The target is a MoaD/ThiS family protein from Nitrososphaeria archaeon (the sequence may be one domain of it), and the binder is a 64-residue minibinder.

Target sequence: MVSRVLIVQLYGHLRRDASSQYLEIRLGEKKPLIAALNLLPESVRRQILDERGGIRPGFLILVNDVDARTVHGYEVEVSDSDRIVIVPMIHGGGN

Starting binder sequence: DFEELLKILKNIAKGAKDPERFRRIARTFKRSFKEGEKSKSEEEAYKLFKEEVIALEQMIEEEQ

Structure prediction before any mutation:
Amino acid sequence: MVSRVLIVQLYGHLRRDASSQYLEIRLGEKKPLIAALNLLPESVRRQILDERGGIRPGFLILVNDVDARTVHGYEVEVSDSDRIVIVPMIHGGGN
Amino acid sequence: DFEELLKILKNIAKGAKDPERFRRIARTFKRSFKEGEKSKSEEEAYKLFKEEVIALEQMIEEEQ
Repeated sequence: MVSRVLIVQLYGHLRRDASSQYLEIRLGEKKPLIAALNLLPESVRRQILDERGGIRPGFLILVNDVDARTVHGYEVEVSDSDRIVIVPMIHGGGN
Repeated sequence: DFEELLKILKNIAKGAKDPERFRRIARTFKRSFKEGEKSKSEEEAYKLFKEEVIALEQMIEEEQ
């Protein structure tokens, strides 16, 4: 019997801050992407989410290697066995 | 030019350990660009696409 988990794969400074390229989160049921991101360790979560619970600008987020932005407002659900990839976009061009 | 950036991205992906994965991701960026043009503006879509190219390049570097 193999337990299913959500895989969150981190790159750049997120990878270094978490001291791991990936994290495993057991959801138990489908959750909105934002809810799943709130389960991340605070050291990573604070960098990705603002105080209102929105995704900060400057991150590429893929759900199963699909750009989550193509879903209106990141309104995608994730479940155990899914993979989220989070990449900080190094260039800060402003907003 | 959007199509030229997409070609550059696909060429960079050829050097990755898993080129098919990065080609798949590149196609999602093209899809995101087209949807961004329709929902917001061409200018904003180009800005986001450039940021995505930089992010993908970082992913490939970390997997080398």

All structures and outcomes here are computed, not measured: the effects described are what a structure prediction model expects, and real binding may differ.

### Design 1: Arg31→Lys, Gln58→Ile

The parent here was the starting binder; later, it is always the best design so far. Arg31, on the binder's helix 2, only grazed the target's Val66 and Thr70. Gln58, on helix 3, made similarly light contact with the target's Gly12, Val87 and Pro88.

Computed binding went up, and both substitutions were carried forward. Lys31 had no lasting contact with the target, while Ile58 settled against Val87. A likely reason is that a greasy side chain suits Val87 better than a polar amide does, though the two changes were not separated.

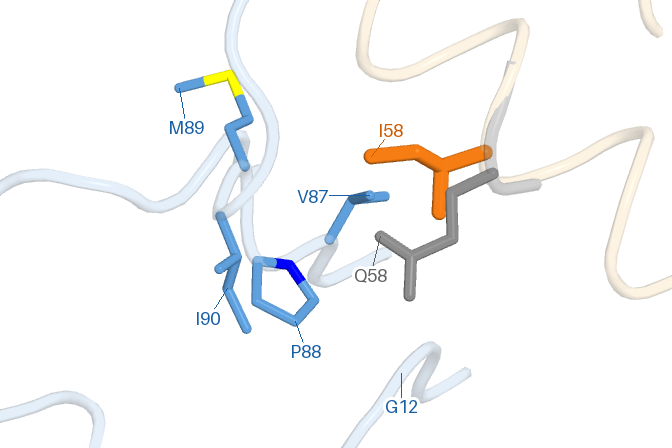
Close-up of Gln58→Ile, with the old side chain in gray, the new one in orange and the target's Gly12, Val87, Pro88, Met89 and Ile90 in blue. Only one of the repeated predictions is pictured each time, with dashes for its possible hydrogen bonds; a bond that most other predictions lack is treated as absent in the text.

### Design 2: Ile58→Ala, Glu63→Lys

Both substitutions fell near the end of the binder. Ile58 lay against the target's Val87, and Glu63, in the loop after helix 3, hydrogen-bonded to the target's Tyr11.

This design came out far behind in the prediction, so the parent stayed as it was. The model could not place it reliably, which leaves no new contacts to read. Alanine offers much less hydrophobic surface than isoleucine, and lysine reverses glutamate's charge; either could have contributed.

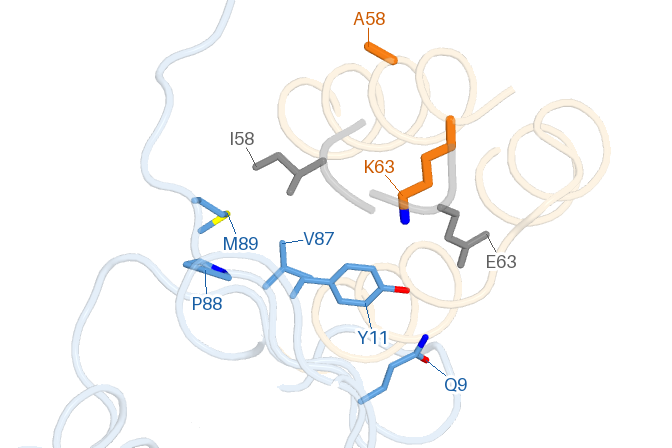
Close-up of Ile58→Ala and Glu63→Lys, the variant laid onto the earlier design's pose, with the target's Gln9, Tyr11, Val87, Pro88 and Met89.

### Design 3: Leu48→Phe, Glu63→Ala

Leu48, on helix 3, rested against the target's Arg69. Glu63 was again the loop residue hydrogen-bonded to Tyr11.

The pair was predicted to destabilize the complex strongly, and neither substitution was kept. Again there was no dependable pose. Alanine cannot make glutamate's side-chain hydrogen bond, and phenylalanine is bulkier than leucine, but the prediction doesn't say which mattered.

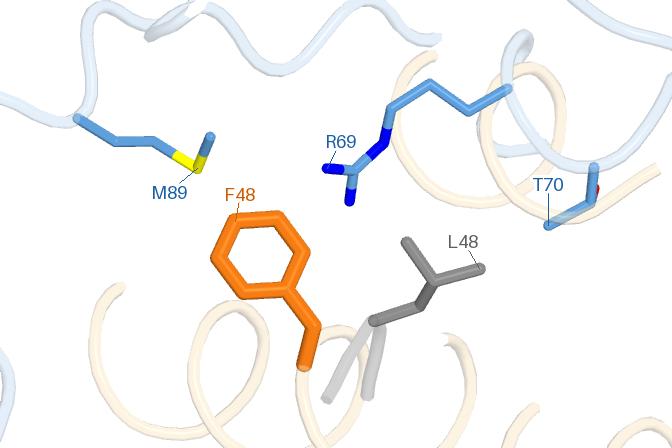
Close-up of Leu48→Phe, the variant laid onto the earlier design's pose, with the target's Arg69, Thr70 and Met89.

### Design 4: Arg21→Trp, Glu52→Asp, Glu62→Pro

Arg21, on helix 2, hydrogen-bonded to the target's Gln9 and formed a salt bridge with Asp65, despite sitting near the like-charged Arg83. On helix 3, Glu52 touched Leu60 and Asp67, the latter a like charge. Glu62 lay against Tyr11, hydrogen-bonded to the backbone of Gly12 and paired with Arg15.

Computed binding went down sharply, and the parent was retained. No trustworthy arrangement emerged. Tryptophan and proline both remove a charge that had an opposite partner on the target, which may explain much of the loss, but three changes at once can't be untangled.

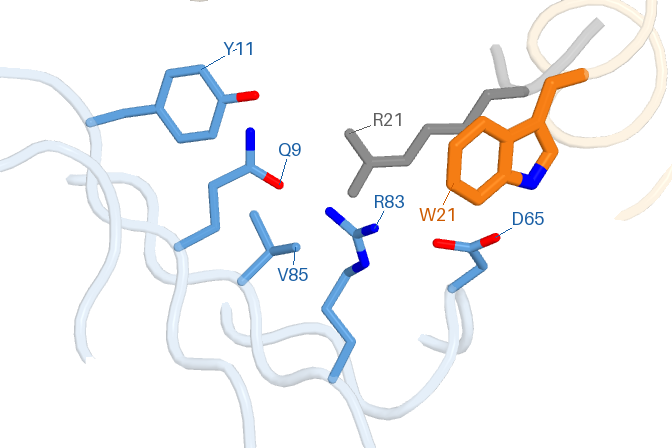
Close-up of Arg21→Trp, the variant laid onto the earlier design's pose, with the target's Gln9, Tyr11, Asp65, Arg83 and Val85.

### Design 5: Thr28→Asn, Glu52→Tyr, Gln64→Asp

Thr28, on helix 2, hydrogen-bonded to the backbone of the target's Asp65 and touched Val66. Glu52 still sat against Leu60 and the like-charged Asp67. Gln64, the last residue of the binder, had no lasting contact.

This one came out ahead in the prediction, and all three substitutions joined the parent. Asn28 kept the contacts of Thr28. Tyr52 stayed on Leu60 and Asp67 and added a hydrogen bond to Asp67, while Asp64 lightly met Gln21 and Tyr22. Replacing a negative charge beside Asp67 with a neutral aromatic is a plausible source of the gain, although the three arrived together. Glu63 lost its hydrogen bond to Tyr11 here without preventing the improvement.

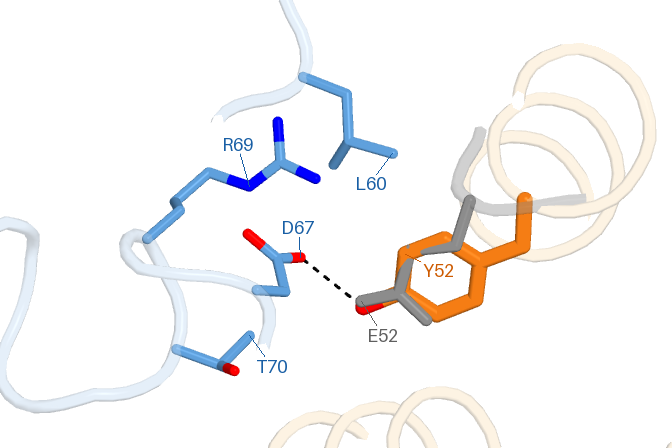
Close-up of Glu52→Tyr, with the target's Leu60, Asp67, Arg69 and Thr70.

### Design 6: Glu35→Pro, Asp64→Asn

Glu35, on helix 2, had no lasting contact with the target. Asp64 had only its light touch on Gln21 and Tyr22.

The design was predicted to destabilize the complex, and the parent was unchanged. Neither new residue held on to the target. Elsewhere, the binder's Phe29 lost Leu60 and Leu62, and Tyr52 no longer rested on Asp67. Proline generally fits poorly inside a helix, so a disturbed helix 2 is a reasonable suspect.

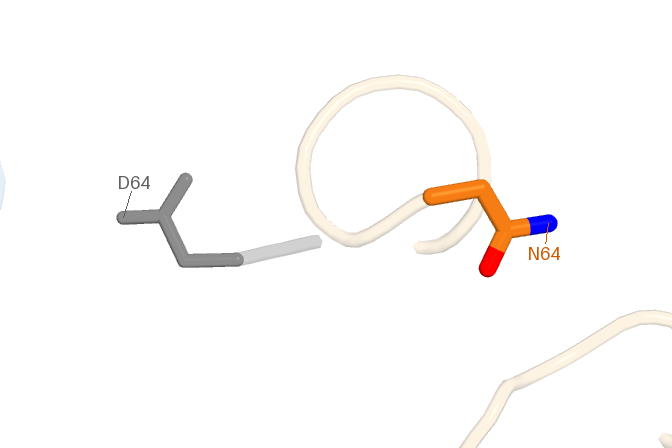
Close-up of Asp64→Asn, the old binder laid onto the new pose, with no target residue close enough to be drawn.

### Design 7: Arg21→Leu, Phe29→Tyr, Asp64→Asn

Arg21 held Gln9 and Asp65, as before. Phe29, on helix 2, sat on the target's Leu60 and Leu62, and Asp64 brushed Gln21 and Tyr22.

Modelled binding dropped a long way, and nothing was carried forward. Leu21 only skimmed Asp65, while Tyr29 and Asn64 had no lasting contact. Leucine cannot pair with Asp65's charge, and tyrosine brings a polar hydroxyl to a greasy patch, so both may have hurt.

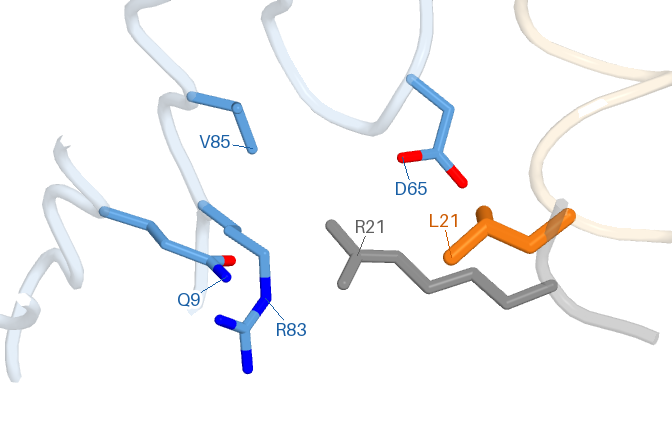
Close-up of Arg21→Leu, with the target's Gln9, Asp65, Arg83 and Val85.

### Design 8: Tyr52→Arg, Met59→Tyr

Tyr52 touched Leu60 and Asp67 and hydrogen-bonded to Asp67. Met59, also on helix 3, lay among the target's Tyr11, Leu62, Val85 and Val87.

The result was far behind the parent in the prediction, and the parent stood. The model settled on no clear pose. Arginine's charge is opposite to Asp67's, so charge at that position doesn't readily explain the loss; a bulkier, more polar residue at 59 might, but this is only an inference.

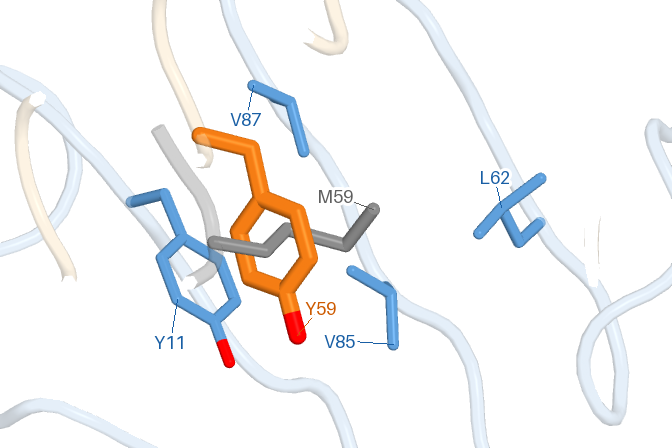
Close-up of Met59→Tyr, with the target's Tyr11, Leu62, Val85 and Val87.

### Design 9: Ile25→Phe, Tyr52→Leu

Ile25, on helix 2, rested on the target's Asp65. Tyr52 had its contacts with Leu60 and Asp67, including the hydrogen bond.

Computed binding fell heavily, and the parent kept Ile25 and Tyr52. Phe25 reached both Leu62 and Asp65, but Leu52 kept only Leu60. The binder's Arg21 also lost its salt bridge with Asp65, and Phe29 lost both leucines. Leucine's inability to hydrogen-bond with Asp67 probably contributed, alongside whatever the larger Phe25 displaced.

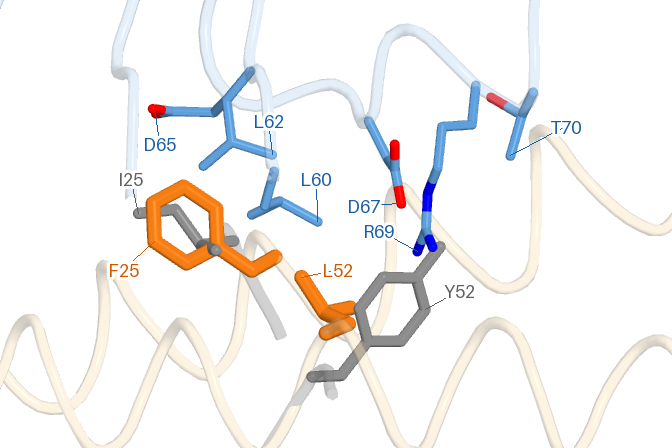
Close-up of Tyr52→Leu and Ile25→Phe, with the target's Leu60, Leu62, Asp65, Asp67, Arg69 and Thr70.

### Design 10: Met59→Leu, Glu62→Lys

Met59 still lay among Tyr11, Leu62, Val85 and Val87. Glu62 touched Tyr11, paired with Arg15 and hydrogen-bonded to the backbone of Gly12; its own backbone hydrogen-bonded to Gln21.

This combination was predicted to be much worse for the complex, and it was dropped. No reliable pose was returned. Lysine places a positive charge where glutamate had met Arg15, a likely cause of trouble; leucine is still hydrophobic, so its share is harder to judge.

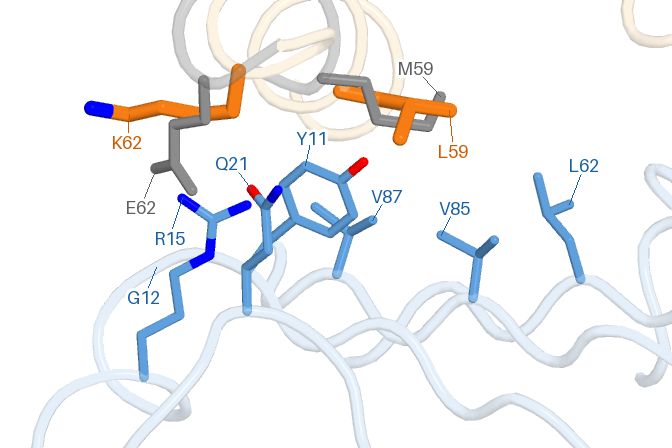
Close-up of Met59→Leu and Glu62→Lys, with the target's Tyr11, Gly12, Arg15, Gln21, Leu62, Val85 and Val87.

### Design 11: Arg21→Gly, Ala55→Lys, Asp64→Phe

Arg21 kept its hydrogen bond to Gln9 and salt bridge with Asp65. Ala55, on helix 3, sat on the target's Leu60, and Asp64 lightly met Gln21 and Tyr22.

The prediction put this design far behind, leaving the parent intact. Its position on the target could not be resolved. Glycine has no side chain to replace arginine's contacts, and lysine puts a charge near Leu60; both are plausible contributors.

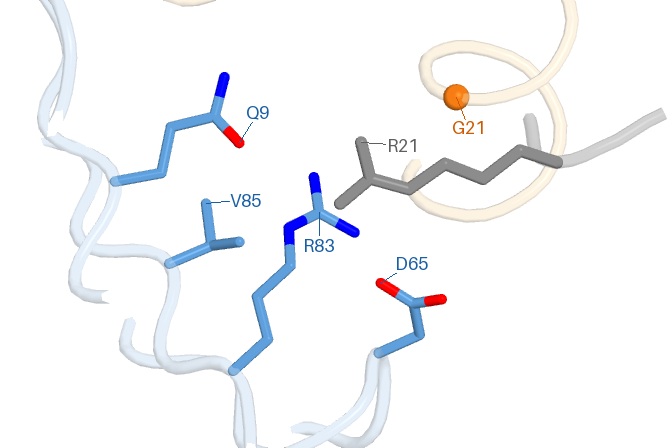
Close-up of Arg21→Gly, with the target's Gln9, Asp65, Arg83 and Val85.

### Design 12: Arg21→Ala, Glu51→Trp

Arg21 had the same contacts as before. Glu51, on helix 3, formed a salt bridge with the target's Arg69 and lay against Met89.

Modelled binding was far weaker, and both substitutions were discarded. Ala21 had no lasting contact, while Trp51 covered Gly58 and Met89. Phe29 lost Leu60 and Leu62, and Tyr52 lost Leu60. Two salt bridges disappeared together, which may outweigh the tryptophan's new surface.

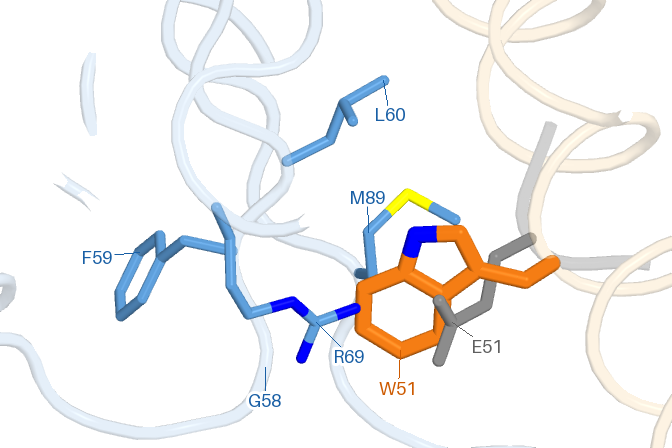
Close-up of Glu51→Trp, with the target's Gly58, Phe59, Leu60, Arg69 and Met89.

### Design 13: Gly36→Arg, Glu51→Thr

Gly36, on helix 2, had no lasting contact with the target. Glu51 had its salt bridge with Arg69 and its contact with Met89.

The pair was predicted to stabilize the complex, and both substitutions entered the parent. Arg36 formed a salt bridge with Asp67 and lay along Arg69 and Thr70, despite Arg69's like charge. Thr51 kept Met89 but gave up the salt bridge. Arg36's attraction to Asp67 may account for the gain, though Thr51 could share in it.

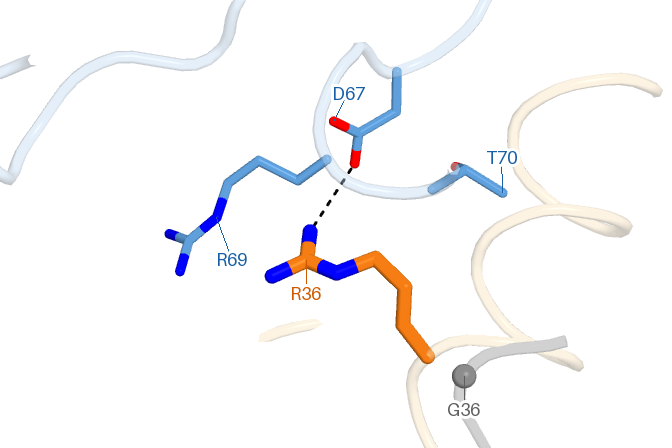
Close-up of Gly36→Arg, with the target's Asp67, Arg69 and Thr70.

### Design 14: Phe22→Met, Phe33→Val

Both phenylalanines sat on helix 2 without lasting contact with the target.

Computed binding was essentially level, and the parent was left alone. Met22 and Val33 stayed clear of the target too. Arg36 lost its salt bridge with Asp67, while Ile25 gained Leu62. Hydrophobic residues replaced hydrophobic residues, which may be why so little changed overall.

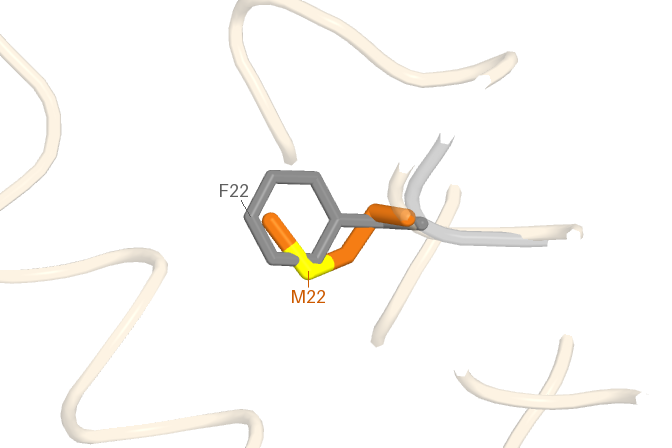
Close-up of Phe22→Met, with no target residue close enough to be drawn.

### Design 15: Phe29→Met, Glu37→Val, Ser41→Gly

Phe29 rested on Leu60 and Leu62. Glu37, on helix 2, and Ser41, in the loop after it, had no lasting contact.

The prediction hardly moved, and the parent remained. Met29 only grazed Leu60, and Val37 and Gly41 stayed free of the target. Arg36 again lost its salt bridge with Asp67. Methionine is still hydrophobic, which may be why it was tolerated.

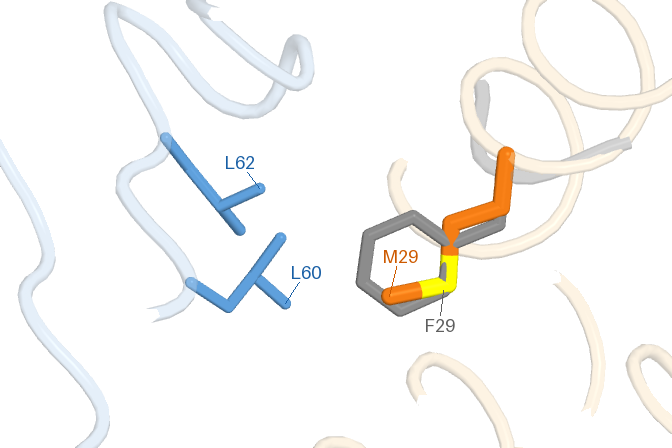
Close-up of Phe29→Met, with the target's Leu60 and Leu62.

### Design 16: Arg24→Asn, Tyr52→Asn

Arg24, on helix 2, formed a salt bridge with the target's Asp65. Tyr52 touched Leu60 and Asp67 and hydrogen-bonded to Asp67.

The design came out behind in the prediction, so the parent kept Arg24 and Tyr52. Asn24 only skimmed Asp65. Asn52 preserved the hydrogen bond to Asp67 but not the contact with Leu60, suggesting that the hydrogen bond alone does not replace tyrosine's larger aromatic surface.

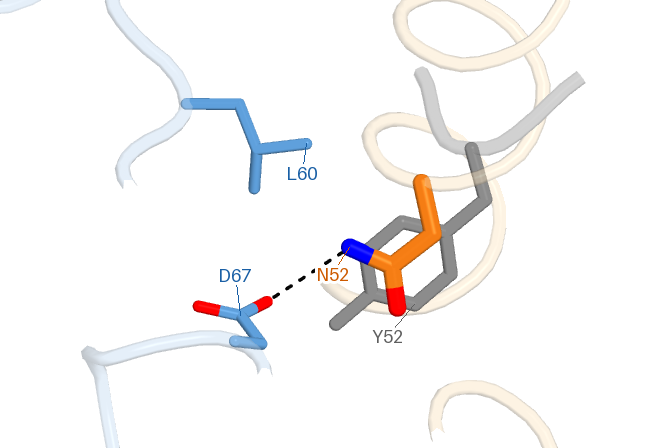
Close-up of Tyr52→Asn, with the target's Leu60 and Asp67.

### Design 17: Ser41→Gly, Glu44→Ala

Neither Ser41, in the loop, nor Glu44, on helix 3, had lasting contact with the target.

Even so, the complex was predicted to be strongly destabilized, and the parent was kept. Both new residues stayed off the target, while Phe29 lost Leu60 and Leu62. The contacts don't explain so large a drop. Ser41→Gly had been part of a design that broke even, which casts more suspicion on Glu44→Ala.

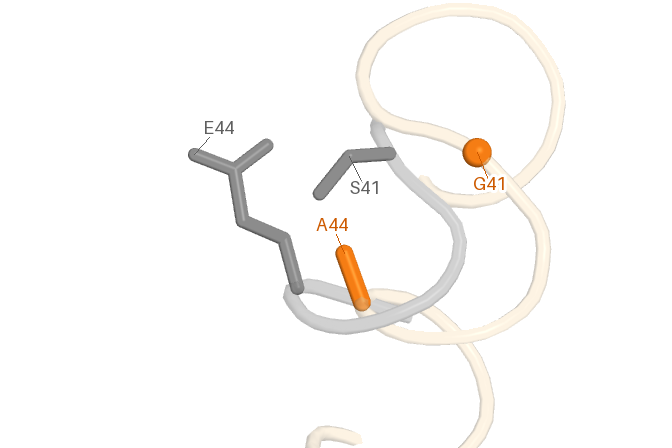
Close-up of Glu44→Ala and Ser41→Gly, with no target residue close enough to be drawn.

### Design 18: Arg21→Lys, Tyr46→Ser

Arg21 held Gln9 and Asp65 and also lay against Arg83. Tyr46, on helix 3, had no lasting contact with the target.

Computed binding went down by a wide margin, and neither substitution was kept. The binder shifted on the target, and Lys21 only brushed Asp65. Keeping the positive charge was evidently not enough to preserve arginine's contacts, but Tyr46→Ser could also have caused the shift.

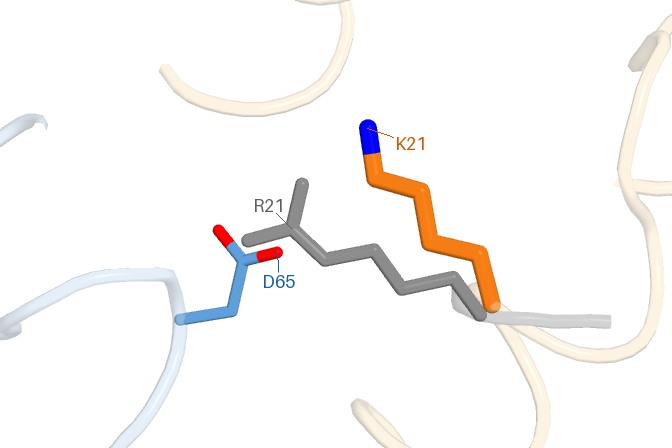
Close-up of Arg21→Lys, the old binder laid onto the new pose, with the target's Asp65.

### Design 19: Arg24→Asn, Phe49→Leu, Ile54→Ala

Arg24 had its salt bridge with Asp65. On helix 3, Phe49 had no lasting contact, and Ile54 lay against the target's Met89.

This design finished about even with the parent, which therefore did not change. Asn24 and Ala54 only grazed their former partners, and Leu49 stayed off the target. Ile58 gained contact with Met89, which may have offset the smaller Ala54.

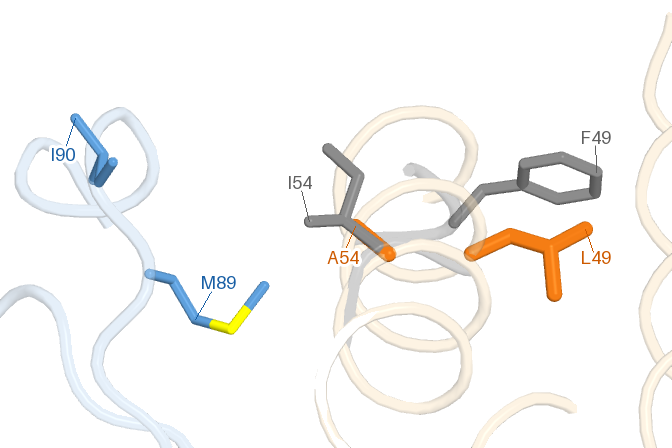
Close-up of Ile54→Ala and Phe49→Leu, with the target's Met89 and Ile90.

### The final design

The best design overall was the one from Design 13, carrying Arg31→Lys, Gln58→Ile, Thr28→Asn, Glu52→Tyr, Gln64→Asp, Gly36→Arg and Glu51→Thr. It came out far ahead of the starting binder in the prediction.

Final binder sequence: DFEELLKILKNIAKGAKDPERFRRIARNFKKSFKEREKSKSEEEAYKLFKTYVIALEIMIEEED

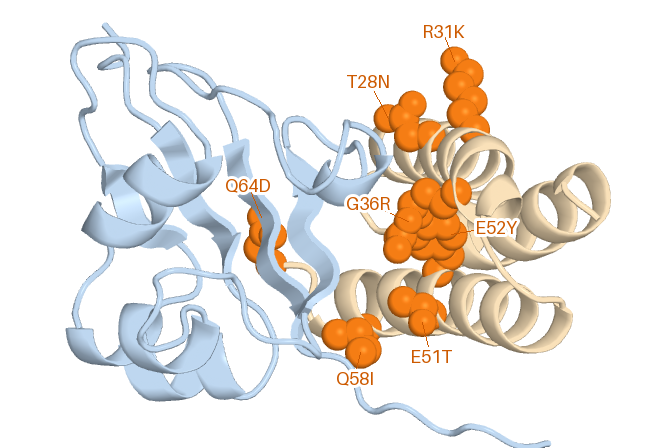
The whole final complex, with the target in pale blue, the binder in pale orange and the side chains that differ from the start as orange spheres.

### What this target wants from a binder

The predictions favored arginine at binder position 21, facing the target's Gln9 and Asp65. Trp, Leu, Gly, Ala and Lys there all came with large losses, though always alongside other substitutions. Arg24 looked more expendable: asparagine broke even in one combination.

Position 52, beside Leu60 and Asp67, favored tyrosine, which combines aromatic surface with a hydrogen bond. Arg, Leu and Asn all appeared in weaker designs. Since Arg24→Asn was tolerated elsewhere, the loss with Asn52 points more toward position 52, without proving it.

Near Tyr11, Leu62 and Val87, the predictions favored hydrophobic Ile58 and Met59, with negative Glu62 close by to meet Arg15. Changes at these positions accompanied large losses, but never alone. Phe29 suited Leu60 and Leu62, and methionine there was tolerated in one combination. At position 36, arginine could reach Asp67, but its salt bridge vanished in two designs that broke even, so its value remains uncertain.

The things to avoid are losing Arg21, placing a negative charge beside Asp67 or a positive one beside Arg15, and putting proline within the helices. Residues away from the target also need care, as the design with Glu44→Ala showed.